Substitutions in an antibody against an Imm33-like domain

A tyrosine in a loop of the target, a bacterial Imm33-like domain-containing protein, marks the spot where the antibody's CDR-H2 and CDR-H3 loops converge. All structures and outcomes here come from computed predictions, not measurements.

Target: MQNAARTLPNARQKQTCDKYQLPQHPPEDMVAIALDTLQSSPIYGTRIALPENGTISWFIHCGEHSSESGFYQALHTCHLEDTLPEVVPYLFLPEGTKFIIDRAGYEDVWTDETE

Starting antibody Fv: VH: EVQLVESGGGLVQPGGSLRLSCAASGFTLGWDNMNWVRQAPGKGLEWVGEINFKPLDGTTHYAESVKGRFTISRDDSKNSLYLQMNSLKTEDTAVYYCARLNNLSVSGSPDEMYKSPWGQGTTVTVSS VL: DIVMTQTPLSLSVTPGQPASISCKSSQSFPNILGKTSLNWVLQKPGQSPQRLIYEASNRASGVPDRFSGSGSGTDFTLKISRVEAEDVGVYYCMQSYKGPTFGQGTKLEIK

Folding the sequences together gives this model.
């Protein structure tokens, strides 16, 4: 099979990748998200390198991080538009990207070669 | 297909030690929260402890009944989970299972995301 | 620890009849977009446990549609619309929200 048809980025997603001079990488159908934290700030995202047969690379939480086993839940990526729209522009950033944003204009995006 | 296979059970005297192993296949164990669960003869399931996946820094948590005596670890190069049991008591006698109990799986295929595999169990008997 | 309490602890059912098992938790679970960390597990005689229901109401792969889960907050229910002989075993509710814990188990037998 040739490469499967890929979801194209919207204008904001393309602009985000261009701003940081990073290639575009379509997100998987699922993200890991700490749904109990959605009202907190700041908003954190980390995109790991997919493991073999991996289905989730994006990890998203807001405010304080927790090591509790139920901290993250799987969510279909398409639900982010209604659930946490602030992260949608960042979803095409490549594996190894991290971001911190808030709802008042703060934005920090970088890549981490260790993960 | 996702599989978990426990080993290392046996007969041991009170105060002794034993190390259980759990070999995983079909997923990369370091990217899932992994658990040990035990079942004493004729009793229900009892959670023993967990080791969190790499994004949670591999932190461990234990049931109060085993805290300070049991240690969970993993070896990513062997895709294996371990339970070191020290200062064993007769009430630790049980079948021990390793299991993926959470609904989140990072390393499995889409078809495997919601599966919750358990091993076949390994028997630990603590008796004088 | 979150305490999970099941009722009944034992159930004897005529084949073809329905069965219902209740599970109550000592703490409420978040239910955001249907994502609640409540599971049902079956251990058949001589076998390892297997998941039946995840996220309170979703059947695991291969689980017949006669099994259904429902509930939210602190109150959860597993129903079997028509019990069959292969359904014998011990049913556990399990929370996976904060350090997994199990109910006491409900033994299902055939009359």
């Amino acid at each position: 099979m040739q490469n499967a048809a890929r979801t194209l980025p919207n204008a904001r997603q393309k602009q985000t990748c261009d701003k940081y001079q990073l290639p575009q990488h379509p997100p998987e159908d699922m993200v890991a998200i700490a749904l109990d934290t959605l009202q907190s700030s700041p908003i954190y995202g980390t995109r790991i390198a997919l493991p073999e047969n991996g289905t989730i690379s994006w990890f998203i939480h807001c405010g304080e991080h927790s090591s509790e086993s139920g901290f993250y839940q799987a969510l279909h990526t398409c639900h982010l538009e209604d659930t946490l729209p602030e992260v949608v522009p960042y979803l095409f950033l490549p594996e190894g990207t991290k971001f911190i944003i808030d709802r008042a204009g703060y934005e920090d995006v970088w890549t981490d070669e260790t993960e | 297909e996702v599989q978990l296979v426990e080993s290392g059970g046996g007969l041991v005297q009170p105060g002794g030690s034993l190390r259980l192993s759990c070999a995983a296949s079909g997923f990369t164990l370091g990217w899932d929260n992994m658990n040990w669960v035990r079942q004493a003869p004729g009793k229900g399931l009892e959670w023993v402890g967990e080791i969190n996946f790499k994004p949670l820094d591999g932190t461990t948590h234990y049931a109060e009944s085993v805290k300070g005596r049991f240690t969970i670890s993993r070896d990513d190069s062997k895709n294996s989970l371990y339970l070191q049991m020290n200062s064993l008591k007769t009430e630790d006698t049980a079948v021990y299972y390793c299991a993926r109990l959470n609904n989140l799986s990072v390393s499995g295929s889409p078809d495997e995301m919601y599966k919750s595999p358990w091993g076949q169990g390994t028997t630990v008997t603590v008796s004088s | 620890d979150i305490v999970m309490t099941q009722t009944p602890l034992s159930l004897s059912v005529t084949p073809g009849q329905p069965a219902s098992i209740s599970c109550k938790s000592s703490q409420s679970f978040p239910n955001i977009l249907g994502k609640t960390s409540l599971n049902w597990v079956l251990q058949k005689p001589g076998q390892s446990p297997q998941r039946l229901i995840y996220e309170a109401s979703n059947r695991a792969s291969g689980v017949p549609d006669r099994f259904s889960g429902s509930g939210s907050g602190t109150d959860f229910t597993l129903k079997i619309s028509r019990v069959e002989a292969e359904d014998v075993g011990v049913y556990y509710c399990m929370q996976s929200y904060k350090g997994p814990t199990f109910g006491q188990g409900t033994k299902l037998e055939i009359k």

Numbering is sequential along each chain. Antibody residues are labelled heavy-chain or light-chain, and all others belong to the target. Each candidate is built on the current lead, the best design so far.

1. Q: Light-chain lysine 35 to tryptophan replaces a CDR-L1 residue resting on the target's Leu35. Is this likely to reinforce the interaction? A: No, it is likely left as is. Tryptophan also reaches Gln73, and heavy-chain Gly108 gains a backbone hydrogen bond with Asn53, without evident benefit. Lysine stays.

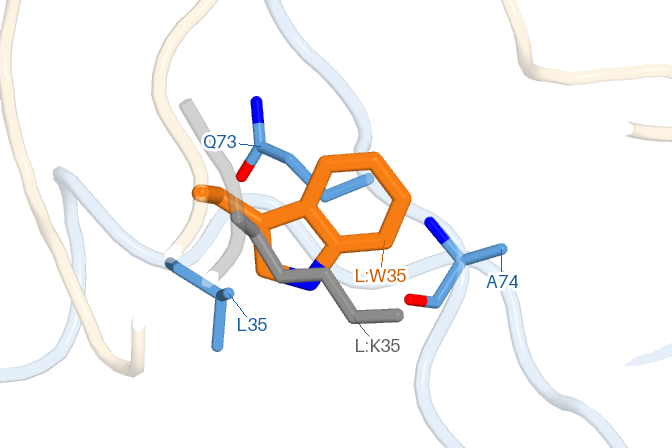
Light-chain lysine 35 (gray) to tryptophan (orange), with target Leu35, Gln73 and Ala74 in blue. Each close-up shows one of several predicted models, with close polar atoms joined by dashes; the discussion ignores those that don't recur across predictions.

2. Q: Heavy-chain valine 106 to serine alters a CDR-H3 residue that touches Pro51 and Phe59 and pairs backbones with Thr55. Does it make the antibody stickier? A: No, far less sticky in the prediction. Only the backbone hydrogen bond survives, suggesting that the nonpolar packing is crucial. Valine stays.

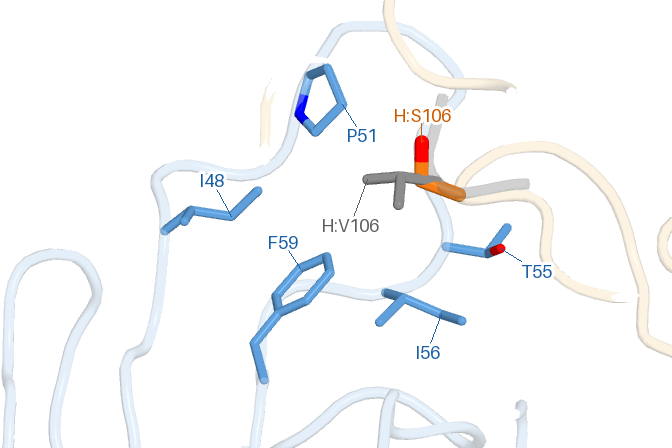
Heavy-chain valine 106 to serine, near target Pro51, Thr55 and Phe59.

3. Q: Light-chain proline 30 to histidine changes a CDR-L1 contact with Asp36. Is this candidate a stronger or weaker binder than the current lead? A: A weaker one, as modelled. Histidine finds no stable partner, and other contacts rearrange. Proline, which is kept, may hold the loop in shape.

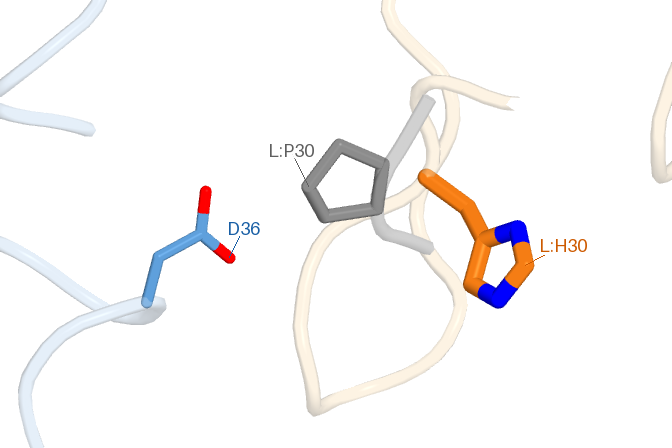
Light-chain proline 30 to histidine, near target Asp36.

4. Q: Heavy-chain leucine 104 to isoleucine reshapes a CDR-H3 residue lying against Ala32, Tyr72 and Ala74. Might it bind more poorly? A: No; predicted binding is similar. Isoleucine trades Tyr72 for Ile56, apparently an even exchange of hydrophobic surface. Leucine stays.

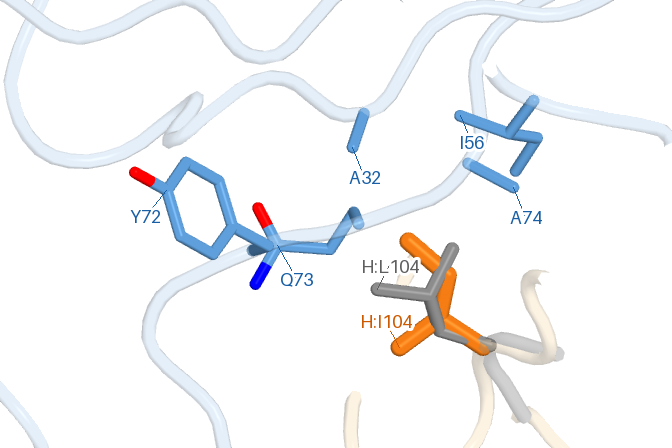
Heavy-chain leucine 104 to isoleucine, among target Ala32, Ile56, Tyr72 and Ala74.

5. Q: Heavy-chain leucine 56 to glutamine changes a CDR-H2 residue touching His65. Would this candidate outcompete the current lead? A: Yes, it is predicted to. Glutamine keeps His65, adds Ser67 and Tyr72, and hydrogen-bonds to the backbone of Ser66 and Glu68. Its amide probably satisfies this polar loop as leucine cannot, outweighing a lost bond between heavy-chain Glu50 and Ser69. Glutamine is carried forward.

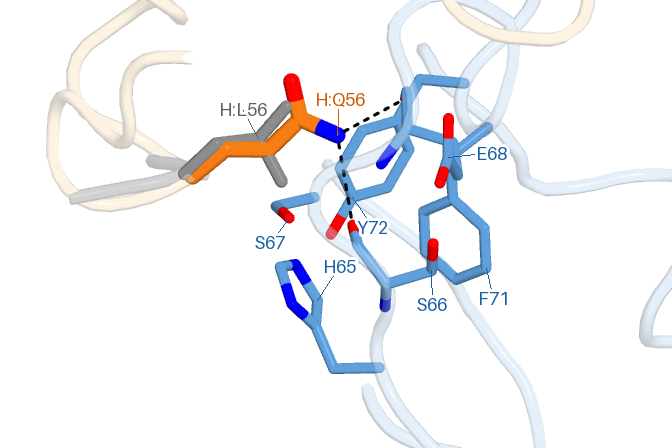
Heavy-chain leucine 56 to glutamine, beside target His65 through Glu68 and Tyr72.

6. Q: Light-chain leucine 33 to tyrosine enlarges a CDR-L1 residue resting on Thr83. Which binds more tightly, this candidate or the current lead? A: The current lead, by prediction, so leucine stays. Tyrosine meets Leu75 and hydrogen-bonds to Thr83, contacts that do not explain the decline.

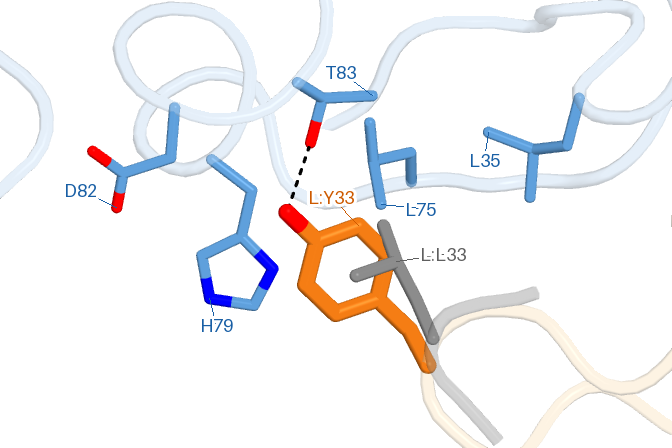
Light-chain leucine 33 to tyrosine, near target Leu75 and Thr83.

7. Q: Heavy-chain proline 110 to glutamate replaces a CDR-H3 contact with Thr55. Is the interaction likely to be reinforced? A: Yes, reinforcement is expected. Glutamate lies against Met30 and hydrogen-bonds to His76, although heavy-chain Gln56 leaves His65. Pairing a carboxylate with histidine may help, as may freeing the backbone from proline. This becomes the current lead.

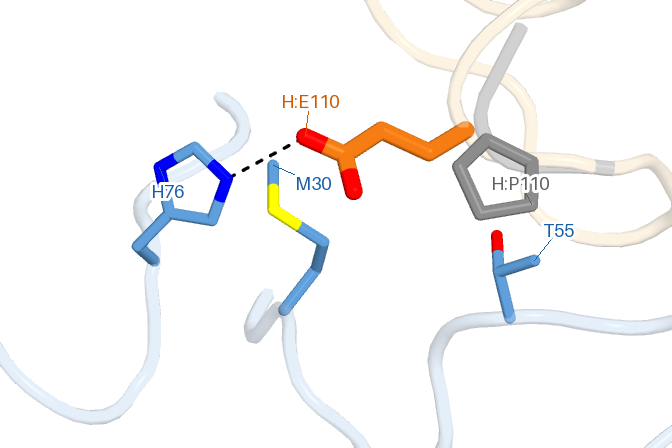
Heavy-chain proline 110 to glutamate, with target Met30, Thr55 and His76.

8. Q: Three heavy-chain substitutions come together: tryptophan 31 to methionine in CDR-H1, and serine 105 to lysine and glycine 108 to serine in CDR-H3. The tryptophan covers Ile48 and Pro51, the original serine grazes Thr55 and Ile56, and the glycine's backbone hydrogen-bonds to Thr55. Is this candidate stickier? A: No, it is computed to be less sticky and is dropped. Methionine retains only Pro51, lysine skims Thr55, and the backbone bond persists. Heavy-chain Met113 also loses Met30 and Ala74. Reduced packing is a plausible cause, though no single substitution can be blamed.

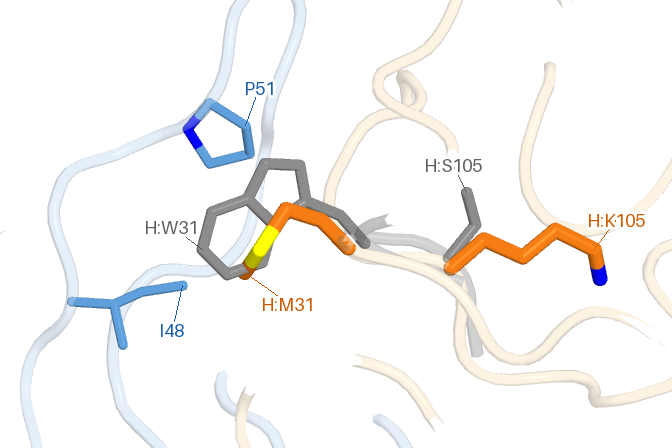
Heavy-chain tryptophan 31 to methionine and serine 105 to lysine, with target Ile48 and Pro51.

9. Q: Heavy-chain aspartate 111 to glutamate lengthens a CDR-H3 residue with no lasting target contact. Is the result a stronger binder or a weaker one? A: Neither; modelled binding is equivalent. Glutamate keeps the charge and likewise finds no partner, which probably explains the tie. Aspartate stays.

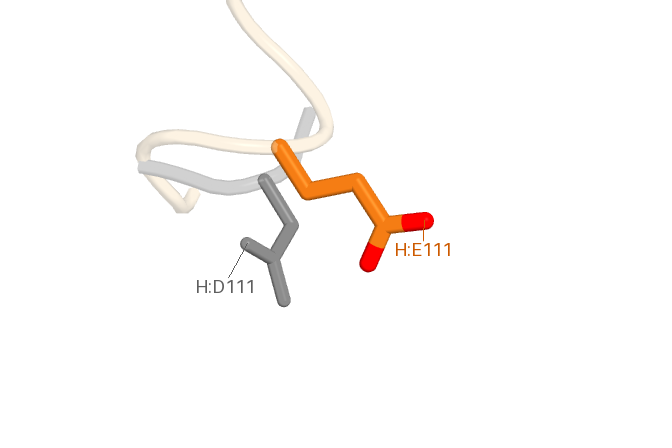
Heavy-chain aspartate 111 to glutamate, with no target residue close enough to draw.

10. Q: This candidate combines heavy-chain asparagine 52 to histidine, serine 105 to methionine and tyrosine 114 to isoleucine. In CDR-H2, the asparagine hydrogen-bonds to Ser67's backbone; in CDR-H3, the serine brushes Thr55 and Ile56, while the tyrosine lacks a regular target partner. Might binding be poorer? A: Yes, poorer binding is expected, so none is kept. Histidine preserves the bond and methionine's backbone bonds to Thr55, but heavy-chain Gln56, Thr59 and His61 lose contacts with Ser67. That disturbance may outweigh gains elsewhere, though the substitutions' effects cannot be separated.

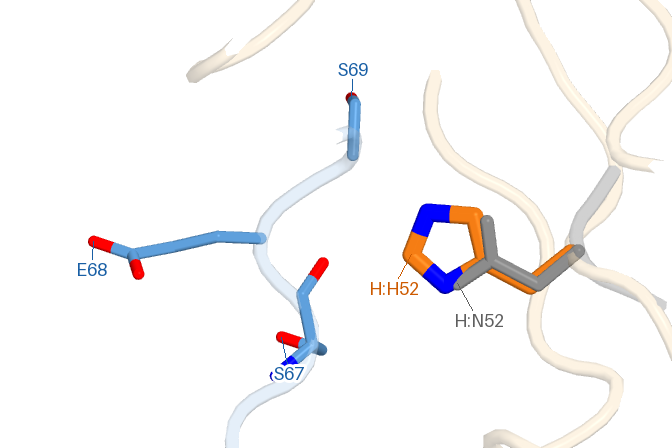
Heavy-chain asparagine 52 to histidine, beside target Ser67, Glu68 and Ser69.

11. Q: Heavy-chain valine 106 to alanine and methionine 113 to phenylalanine, in CDR-H3, accompany light-chain isoleucine 32 to leucine in CDR-L1. The valine touches Pro51, Ile56 and Phe59, the methionine Met30 and Ala74, and the isoleucine Leu35. Would this candidate outcompete the current lead? A: No, it is predicted to lose and is set aside. Alanine keeps only the backbone bond with Thr55, phenylalanine disengages, and heavy-chain Glu110 loses His76, although leucine adds Asp36 and Gln73. Losing valine probably contributes, given candidate 2.

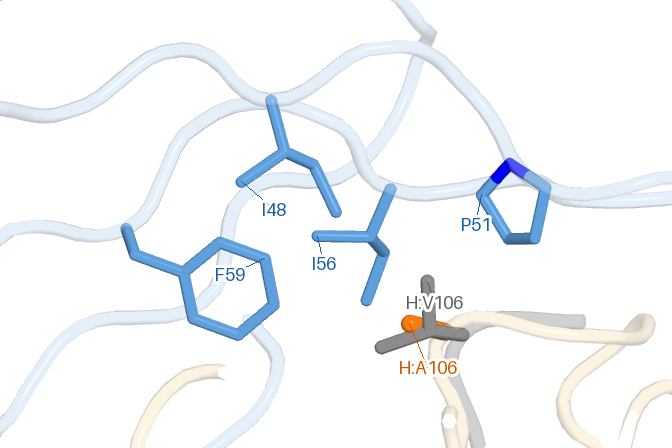
Heavy-chain valine 106 to alanine, near target Pro51, Ile56 and Phe59.

12. Q: Heavy-chain phenylalanine 53 to glutamate replaces a CDR-H2 ring nestled against Phe59 and Tyr72. Which binds more tightly, the candidate or the current lead? A: The current lead, by a wide predicted margin. Glutamate merely grazes Tyr72, and a charged group presumably suits this aromatic patch poorly. Phenylalanine stays.

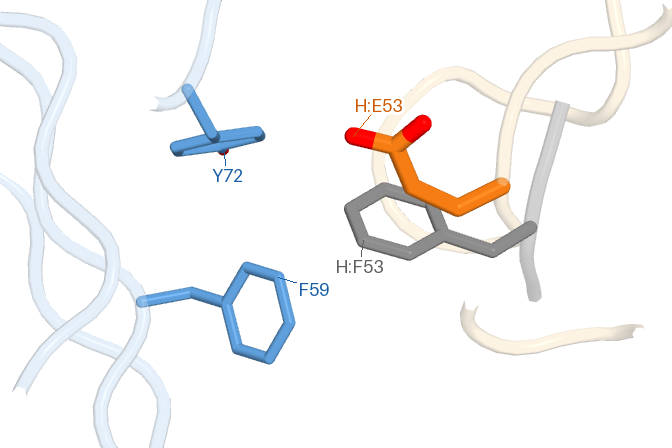
Heavy-chain phenylalanine 53 to glutamate, with target Phe59 and Tyr72.

13. Q: Heavy-chain serine 109 to threonine adds a methyl group where CDR-H3 lightly brushes Thr55. Is this likely to reinforce the interaction? A: No, it is expected to stay much as it is. Threonine's contact is equally faint, so the methyl apparently adds little. Serine stays.

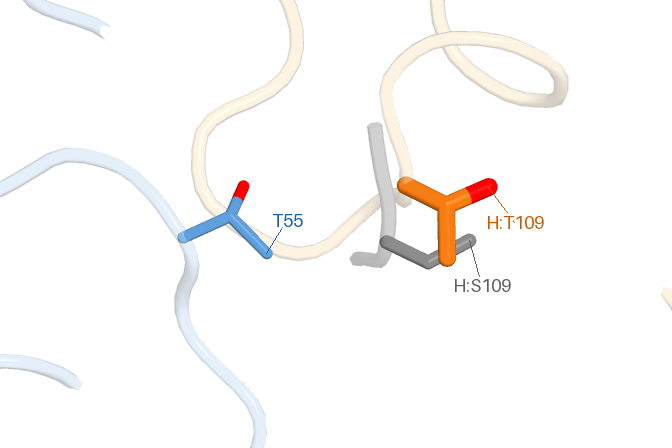
Heavy-chain serine 109 to threonine, near target Thr55.

14. Q: Heavy-chain asparagine 52 to leucine joins light-chain phenylalanine 29 to leucine and light-chain leucine 33 to tyrosine. The asparagine bonds to Ser67's backbone; in CDR-L1, the phenylalanine has no settled target contact and the outgoing leucine now only skims Leu75 and Thr83. Do these substitutions make the antibody stickier? A: Yes, stickier as modelled, and all are carried forward. Heavy-chain Leu52 rests on Ser69, while the framework's heavy-chain His61 shifts to Ser67's backbone, Glu68 and Ser69. Light-chain Leu29 remains unengaged, and light-chain Tyr33 meets Leu75 and His79 and hydrogen-bonds to Thr83. Since that tyrosine alone hurts candidate 6, any benefit from it probably depends on context; the credit belongs to the combination.

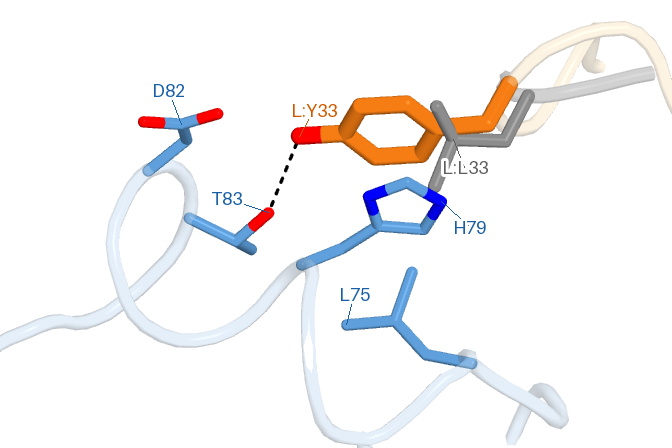
Light-chain leucine 33 to tyrosine, with the old binder laid onto the new pose, near target Leu75, His79 and Thr83.

15. Q: Heavy-chain leucine 52 to phenylalanine enlarges the CDR-H2 residue resting on Ser69. Is this a stronger binder than the current lead, or a weaker one? A: A far weaker one, by prediction. The antibody's placement is too uncertain to read contacts from, so crowding by the ring is only a guess. Leucine stays.

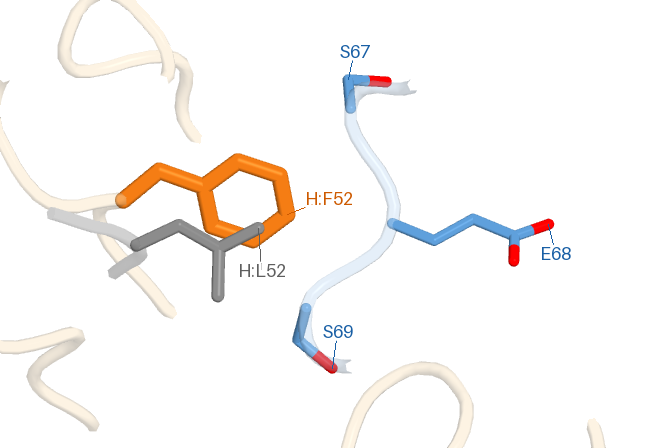
Heavy-chain leucine 52 to phenylalanine, with target Ser67, Glu68 and Ser69.

Candidate 14 is the best overall, with a confidently modelled interface and far better predicted binding than the starting antibody. It carries heavy-chain Leu52, Gln56 and Glu110, and light-chain Leu29 and Tyr33.

Final antibody Fv: VH: EVQLVESGGGLVQPGGSLRLSCAASGFTLGWDNMNWVRQAPGKGLEWVGEILFKPQDGTTHYAESVKGRFTISRDDSKNSLYLQMNSLKTEDTAVYYCARLNNLSVSGSEDEMYKSPWGQGTTVTVSS VL: DIVMTQTPLSLSVTPGQPASISCKSSQSLPNIYGKTSLNWVLQKPGQSPQRLIYEASNRASGVPDRFSGSGSGTDFTLKISRVEAEDVGVYYCMQSYKGPTFGQGTKLEIK

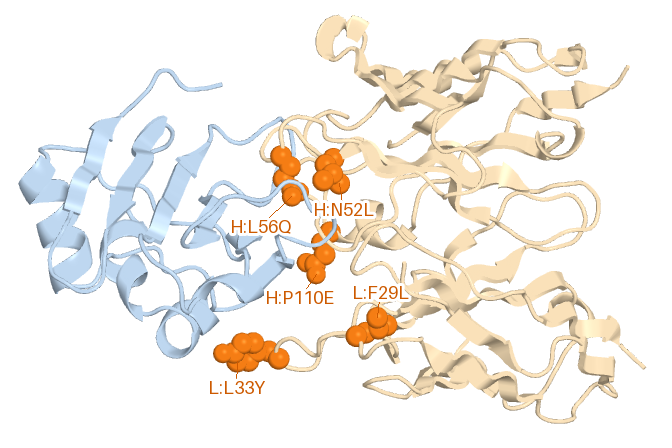
The whole final complex, with the target pale blue, the antibody pale orange and substituted side chains as orange spheres.

Against this target, the predictions favor a nonpolar core: an aromatic heavy-chain Phe53 against Phe59 and Tyr72, heavy-chain Val106 against Pro51 and Phe59, and leucine or isoleucine at heavy-chain position 104. Heavy-chain Trp31, over Ile48 and Pro51, also looks worth keeping, though it is never changed alone.

Around that core, they favor an amide at heavy-chain position 56 to bond with the backbone of Ser66 and Glu68, and glutamate at heavy-chain position 110, although its His76 bond is not among the final model's main contacts. Heavy-chain Leu52 and light-chain Leu29 and Tyr33 are supported only as a set.

The predictions disfavor a negative charge at heavy-chain position 53, small side chains at heavy-chain position 106, phenylalanine at heavy-chain position 52, and histidine in place of light-chain Pro30.